# Nanobody variants against a Rhabditida C2 domain-containing protein

The target is a C2 domain-containing protein from Rhabditida.

Target sequence: MYLRILSGQHLPRPRGSTAKGNSTDPYVVVEIFGCPTDCTEERTRTVKNDGANPAFDESFQFEITVPEMALIRFLVLDDDFIDDDFIGQYTIPFECLKNGYRHVPLLNNEGEVLENCTLFVHVAVTNRYGGGVMNNFRS

Starting nanobody sequence: QLQLVESGGGLVQAGGSMRLSCAASGSTFFLVIGWHRQAPGKQRELVAAIKYDRTKYDDSVKGRFTISRDNTKNTVYLQMNSLKVEDTAVYYCARYGFPGPKLVPYWGQGTQVTVSS

The predicted pose of the binder on its target:
């Protein structure tokens, strides 16, 4: 899978933040869960002082050998090194992820939708036969 | 549950070197791993942390201590050089993750480092 994390939209400030008038320093962690060989994580660089509508524009490549068992998690954090605050997350079965440009809805830790809060991404999945037919038909 | 096992502590002469190890078992994910220390009668303080490919050091150890990670062994190291008597403390390994709305530290048992003059 080729994944580009383009931007965030309306990212909230972390709950319990005391920073006044300052934007957050968001970054995105992409986690793959599944069989042991497929488990991995990647992250974007931190976007400083642009917390609500950050532009990440970073690309990653993931090799997924057992897509039937795989989950992908998008995790958005406010970077404070060891004191990072949670912003939002979304977890989806890999086989439910659609090709093309997508808005990924973000949830809070209670599983509630954060209103108008999304990641804008581009997804390109090749088949498991080394880049034969891609599942890029409109669905 | 994830368990953290520290090793490598002991007695060392001032100006000497020592390497601490922190091995993790069970869980597959770490956001941040760090070393903290606590001297008798003092608060626990951050010594060094590694977050992916970034590192942070307390000013008192910068240039003397080096934190590194071996993901194939799920192990973090603290290389301590040019040790001073002031470095005497119990050293704790910590890992952080987001099981809920906040970073949750998971502490090791600690390992004693004693620097003699």
């Amino acid at each position: 899978m080729y994944l580009r994390i383009l931007s965030g939209q309306h990212l909230p400030r972390p709950r319990g933040s005391t920073a006044k008038g300052n934007s957050t320093d968001p970054y995105v962690v992409v986690e793959i869960f599944g069989c042991p060989t497929d488990c991995t994580e990647e992250r974007t660089r931190t976007v400083k002082n642009d917390g609500a509508n950050p532009a990440f524009d970073e690309s990653f490549q993931f090799e997924i050998t057992v897509p039937e068992m795989a989950l992908i998690r998008f995790l958005v954090l406010d970077d404070d090194f060891i004191d990072d605050d949670f912003i939002g997350q979304y977890t989806i079965p890999f086989e439910c992820l659609k090709n093309g440009y997508r808005h990924v809805p973000l949830l809070n830790n209670e599983g509630e939708v954060l209103e108008n809060c999304t990641l804008f991404v581009h997804v390109a999945v090749t088949n498991r036969y080394g880049g034969g037919v891609m599942n890029n038909f409109r669905s | 549950q994830l368990q953290l096992v520290e090793s490598g502590g002991g007695l060392v002469q001032a100006g000497g070197s020592m390497r601490l190890s922190c091995a993790a078992s069970g869980s597959t994910f770490f956001l941040v791993i760090g070393w903290h220390r606590q001297a008798p009668g003092k608060q626990r303080e951050l010594v060094a942390a590694i977050k992916y490919d970034r590192t942070k050091y307390d000013d008192s150890v910068k240039g003397r201590f080096t934190i590194s990670r071996d993901n194939t062994k799920n192990t973090v190291y603290l290389q301590m050089n040019s040790l001073k008597v002031e470095d005497t403390a119990v050293y704790y390994c910590a890992r952080y993750g987001f099981p809920g709305p906040k970073l949750v530290p998971y502490w090791g048992q600690g390992t004693q480092v004693t620097v003699s003059s």

Every structure and outcome here is a model's prediction, and none comes from an experiment.

Step 1. The edit is Arg54→Ser in the binder's CDR2, where arginine forms a salt bridge with target Asp79 and lies against target Phe81. With this edit, the binder is predicted to bind about as tightly, and the starting design remains the parent sequence. Serine's contacts are uncertain, but the result suggests that this salt bridge is dispensable.

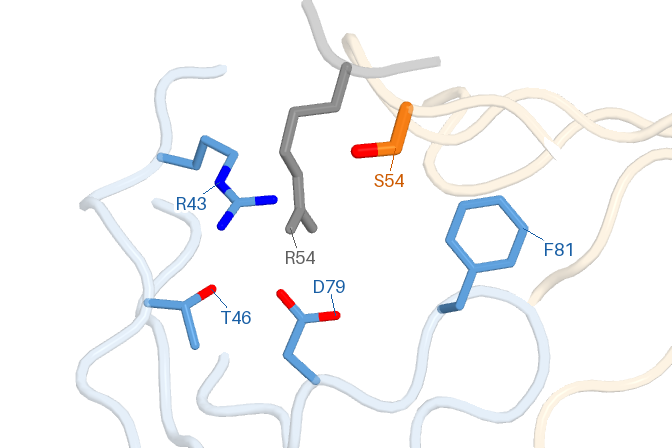
Arg54→Ser, with the old side chain in gray, the new one in orange, and target Arg43, Thr46, Asp79 and Phe81 in blue. The close-ups each come from a single predicted structure, whose polar contacts are dashed; the discussion ignores those that don't recur across predictions.

Step 2. Phe29→His/Pro101→Thr changes a CDR1 residue that grazes target Glu41 and a CDR3 residue that grazes target Phe86 and Asn109. With these edits, the modelled binder holds the target less firmly. No reliable pose emerges, and such light original contacts do not explain the decline.

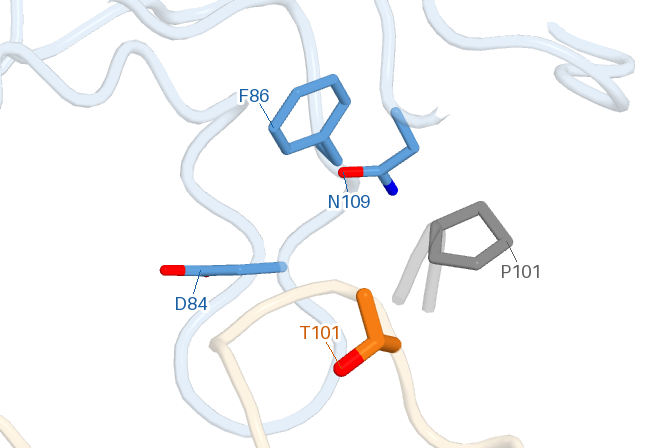
Pro101→Thr, overlaid on the parent's pose near target Asp84, Phe86 and Asn109.

Step 3. The edits are Asp53→Asn/Phe98→His. Binder Asp53 has no steady partner, while Phe98 in CDR3 rests against target Leu77, Asp84, Asp85 and Phe86. Predicted affinity declines from that of the parent sequence. The new contacts are unresolved. A smaller, polar ring may suit the leucine and phenylalanine less well, though either edit could be responsible.

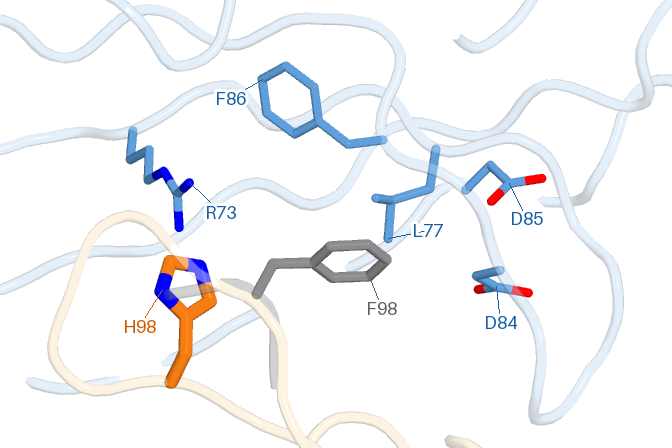
Phe98→His, overlaid on the parent's pose near target Leu77, Asp84, Asp85 and Phe86.

Step 4. Arg54→Lys/Phe98→Leu replaces a salt-bridge partner of target Asp79 and the ring beside target Leu77 and Phe86. It yields a binder expected to grip less firmly than the parent sequence. The variant cannot be placed with confidence. Since charge and hydrophobic character are both kept, side-chain size or shape may matter.

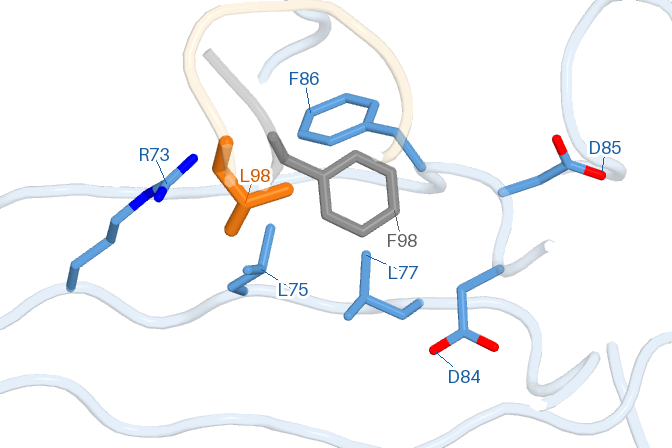
Phe98→Leu, overlaid on the parent's pose near target Leu75, Leu77 and Phe86.

Step 5. Ala49→Ser/Phe98→Lys alters a CDR2 methyl group touching target Phe81, along with the ring on target Leu77 and Phe86. With these edits, the binder appears in the model to bind less tightly. Its pose is uncertain, but both edits bring polar groups to nonpolar contacts, where shedding water is probably costly.

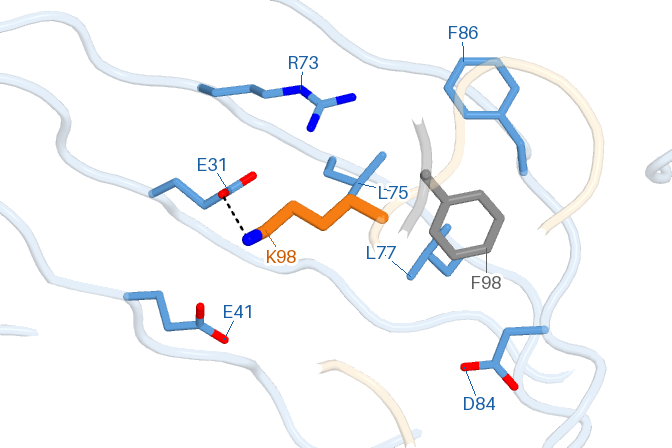
Phe98→Lys, with target Glu31, Glu41, Arg73, Leu75, Leu77 and Phe86.

Step 6. The edits are Thr55→Ile/Lys102→Glu. Thr55 in CDR2 only brushes target Phe81, and Lys102 in CDR3 makes no lasting contact. With this pair, the binder is predicted to hold the target more firmly, and it becomes the parent sequence. Ile55 still only brushes the ring, Glu102 finds no partner, and binder Leu103 loses its packing against target Asp84. The contacts do not explain the gain.

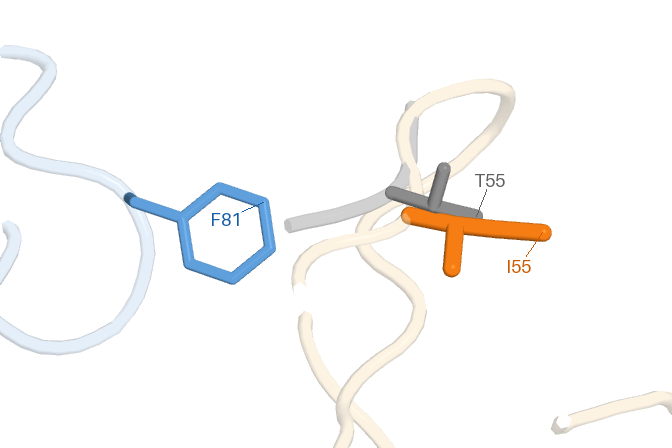
Thr55→Ile beside target Phe81.

Step 7. Pro105→Val changes a CDR3 residue with no persistent target contact. Computed affinity improves over the parent sequence, and the edit is carried forward. Valine has no steady contact either, although binder Phe29 now meets target Val29. Removing proline's backbone constraint may let the loop settle differently, an indirect effect.

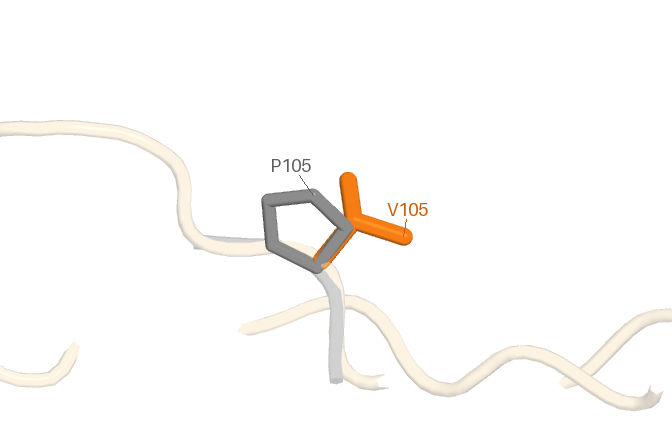
Pro105→Val, with no target residue close enough to draw.

Step 8. The edits are Ile50→Trp/Lys51→Tyr in CDR2. Ile50 skims target Phe81, while Lys51 lies against it, hydrogen-bonds to its backbone and forms salt bridges with target Asp79 and Asp84. The pair yields a binder predicted to grip far less firmly than the parent sequence. No dependable pose is found. Losing the charge between two aspartates is a plausible cause, as is crowding by tryptophan.

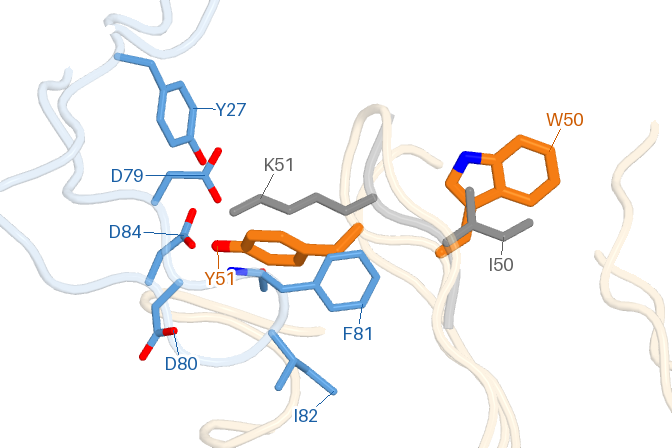
Ile50→Trp/Lys51→Tyr, overlaid on the parent's pose near target Tyr27, Asp79, Phe81 and Asp84.

Step 9. The edits are Phe98→Glu/Pro99→Met in CDR3. Phe98 contacts target Leu77, Asp84 and Phe86, and its backbone hydrogen-bonds to target Arg73, which Pro99 lightly touches. With these edits, the binder is expected to bind far less tightly. The geometry is unresolved, but glutamate probably fits poorly beside hydrophobic residues and an aspartate, and losing proline may loosen the loop.

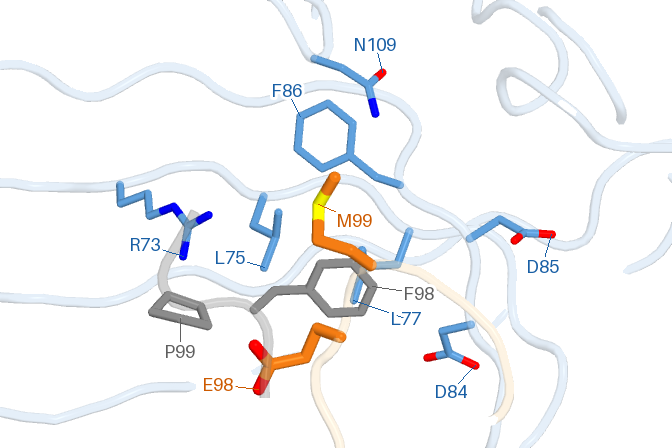
Phe98→Glu/Pro99→Met, overlaid on the parent's pose near target Arg73, Leu77, Asp84 and Phe86.

Step 10. Lys56→Tyr replaces a CDR2 side chain lying against target Phe81. With this edit alone, the modelled binder holds the target far less firmly. Tyrosine's placement is uncertain. A flexible, positive lysine may suit a phenylalanine set in an acidic loop better than a bulky, neutral ring does.

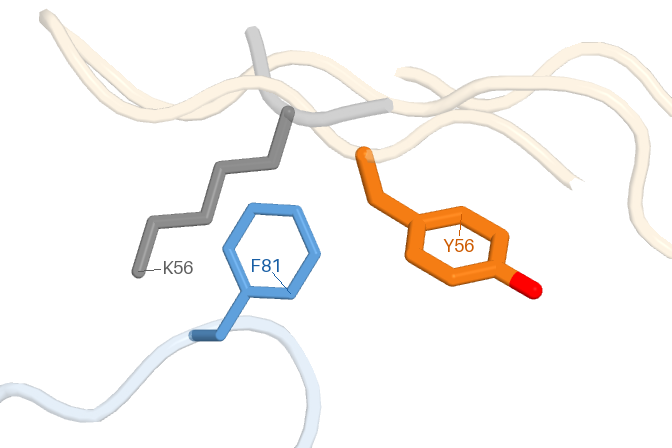
Lys56→Tyr beside target Phe81.

Step 11. Lys51→Pro/Arg54→Tyr changes two CDR2 residues that touch target Phe81 and pair with target Asp79, with the lysine also reaching target Asp84. Predicted affinity falls far below that of the parent sequence. No trustworthy pose results. Removing two positive charges probably weakens attraction to the acidic loop, and proline may also distort the backbone.

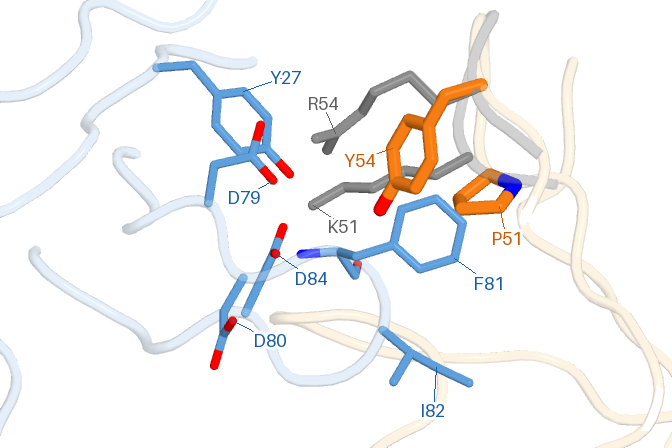
Lys51→Pro/Arg54→Tyr, overlaid on the parent's pose near target Asp79, Phe81 and Asp84.

Step 12. The edits are Phe29→Leu/Arg54→Asn. Binder Phe29 now sits against target Val29, Glu31 and Glu41, while Arg54 engages target Asp79 and Phe81. The pair yields a binder computed to grip far less firmly than the parent sequence. New contacts cannot be assigned. The tolerance for serine in step 1 hints that losing the ring matters, but the parent has since changed and neither edit is isolated.

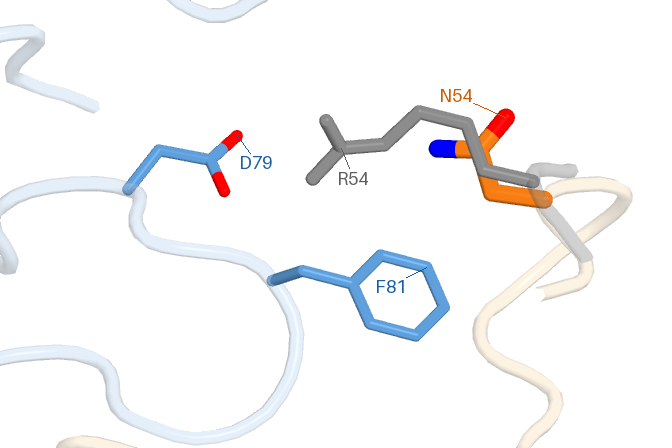
Arg54→Asn, overlaid on the parent's pose near target Asp79 and Phe81.

Step 13. The edits are Leu31→Arg/Ile33→Val in CDR1. Leu31 leans on target Leu77, and Ile33 has no stable contact. With these edits, the binder is predicted to bind more tightly, and both enter the parent sequence. Arg31 lies along target Glu41 and hydrogen-bonds to its backbone. Binder Tyr52 gains a hydrogen bond to that glutamate, and Phe98 reaches target Leu75. Meanwhile, binder Phe29 loses its contacts and Lys51 comes near the like charge of target Arg43. Better anchoring on the Glu41 strand may outweigh those costs, though the credit belongs to the pair.

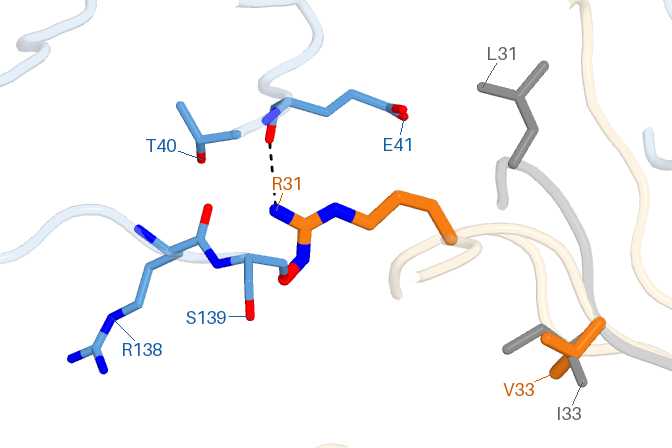
Leu31→Arg/Ile33→Val, with the old binder overlaid on the new pose near target Thr40, Glu41, Arg138 and Ser139.

Step 14. Phe29→Tyr adds a hydroxyl to a CDR1 ring that now lacks a steady partner. With this edit, the binder is expected to hold the target less firmly. Tyr29 settles against target Glu41 and binder Val32 meets target Ile82, but Arg31 loses its hydrogen bond to the Glu41 backbone. Tyrosine may be competing with arginine for the same spot.

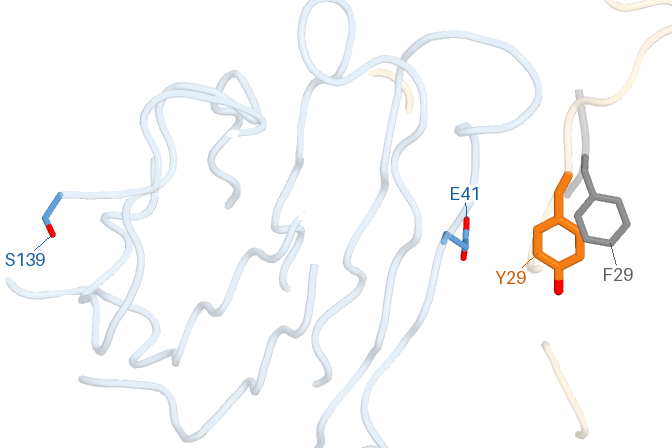
Phe29→Tyr, with target Glu41 and Ser139.

Step 15. Phe29→Tyr/Phe98→Tyr repeats that edit and alters the ring contacting target Leu75, Leu77, Asp84 and Phe86. Computed affinity drops far below that of the parent sequence. Tyr29 has no steady contact here. Tyr98 keeps both leucines and its backbone bond to target Arg73, and hydrogen-bonds to the Asp84 backbone, but loses the packing against Asp84 and Phe86. The larger decline than in step 14 suggests that a hydroxyl at position 98 unseats the ring.

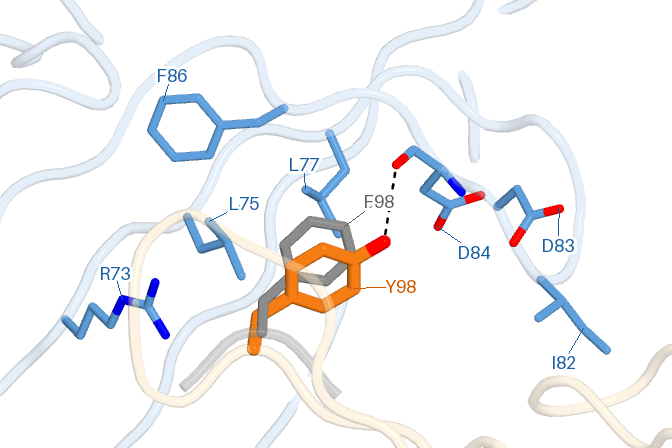
Phe98→Tyr, with target Arg73, Leu75, Leu77, Asp84 and Phe86.

Step 16. The edits are Lys51→Tyr/Pro99→Thr. Binder Lys51 bridges target Asp79 and Asp84 and touches target Tyr27 and Phe81, while Pro99 grazes target Arg73. They yield a binder predicted to grip far less firmly than the parent sequence. The pose is undetermined. The resemblance to steps 8 and 11 points toward the lost lysine salt bridges, although each case includes a second edit.

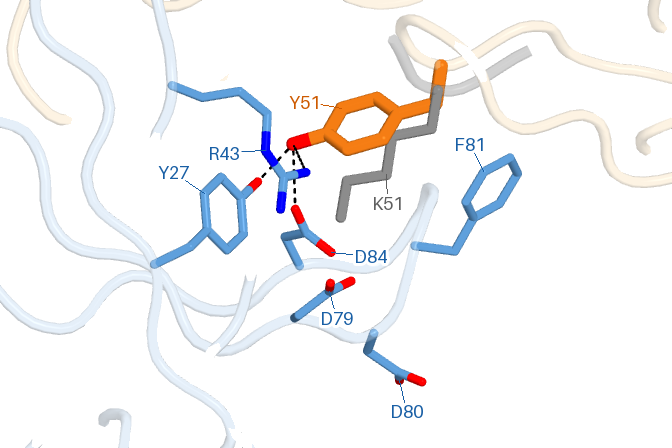
Lys51→Tyr, with target Tyr27, Arg43, Asp79, Phe81 and Asp84.

Step 17. Lys56→Leu/Gly100→Val replaces a lysine on target Phe81 and a CDR3 glycine whose backbone hydrogen-bonds to target Arg73. With these edits, the modelled binder binds far less tightly. Leu56 still touches Phe81, and Val100 meets target Leu75 and Phe86 but lacks the Arg73 bond. Binder Arg31 leaves target Glu41 for a salt bridge with target Asp84. The added contacts apparently fail to repay the lost hydrogen bonds or the lost positive charge.

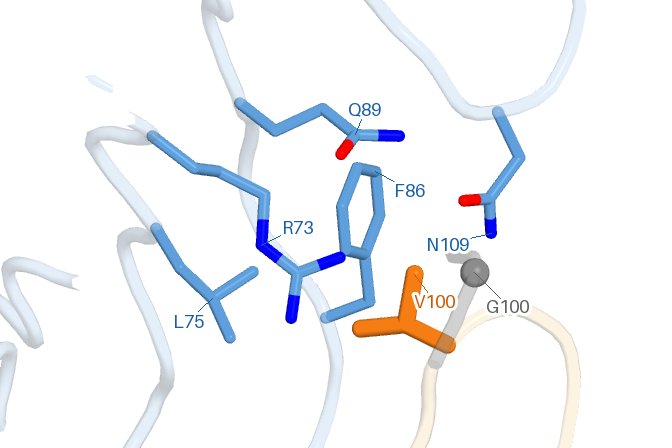
Gly100→Val, with target Arg73, Leu75, Phe86, Gln89 and Asn109.

Step 18. Lys56→Tyr/Leu103→Tyr changes the same lysine on target Phe81 and a CDR3 leucine that skims target Ile82, Asp83 and Asp84. With this pair, the binder is predicted to hold the target far less firmly. No reliable contacts can be read. Given step 10, the edit at position 56 may be enough to explain the loss.

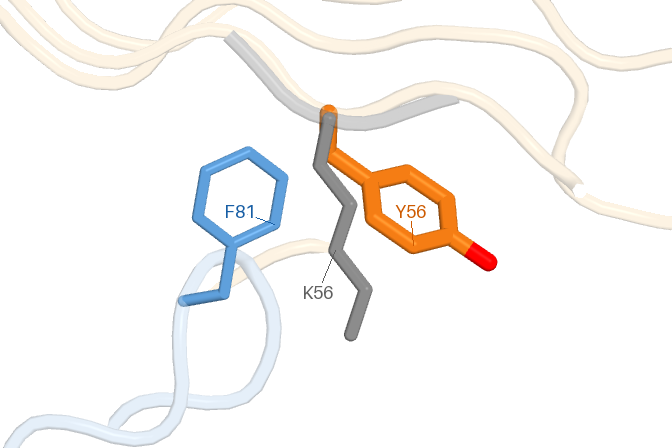
Lys56→Tyr, overlaid on the parent's pose beside target Phe81.

The best design overall comes from step 13. It carries Leu31→Arg/Ile33→Val/Thr55→Ile/Lys102→Glu/Pro105→Val, is predicted to bind far better than the start, and has a confidently modelled interface.

Final sequence: QLQLVESGGGLVQAGGSMRLSCAASGSTFFRVVGWHRQAPGKQRELVAAIKYDRIKYDDSVKGRFTISRDNTKNTVYLQMNSLKVEDTAVYYCARYGFPGPELVVYWGQGTQVTVSS

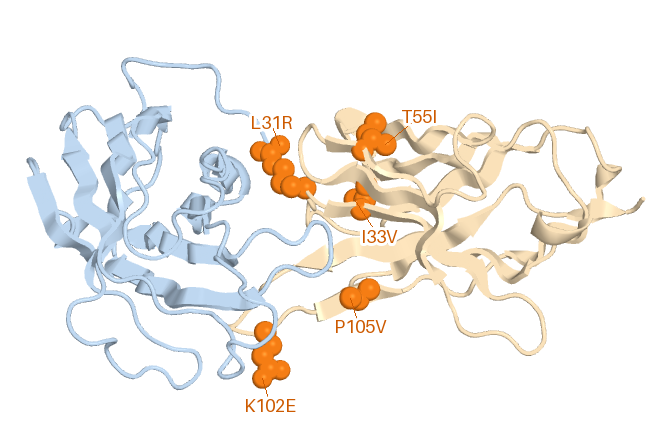
The whole final complex, with the target in pale blue, the binder in pale orange and the side chains that differ from the start as orange spheres.

The predictions favor a binder that meets the target's acidic loop, Asp79 to Asp84, with positive charge while covering its Phe81 and Ile82. Lysine is preferred at binder position 51, where it bridges two aspartates, and at 56, against Phe81. Binder Ala49 and Arg54 also surround that ring, although position 54 tolerates serine in the starting design. Binder Leu46 and Tyr96 cover Ile82.

On the target's hydrophobic patch of Leu75, Leu77 and Phe86, the models favor phenylalanine at binder position 98, with Gly100 offering its backbone to target Arg73 and Pro101 resting on target Phe86 and Asn109. At target Glu41 they favor hydrogen-bond donors, namely binder Tyr52 and Arg31, the latter introduced with Val33. Binder Val105 and the Ile55/Glu102 pair are also preferred, despite little direct contact.

The predictions argue against tyrosine at binder positions 29 and 56. They also disfavor every variant that replaces Lys51 or Phe98, and the one that enlarges Gly100, though that evidence comes from paired edits. Extra contacts are not expected to help when they displace the hydrogen bonds and ring packing already in place.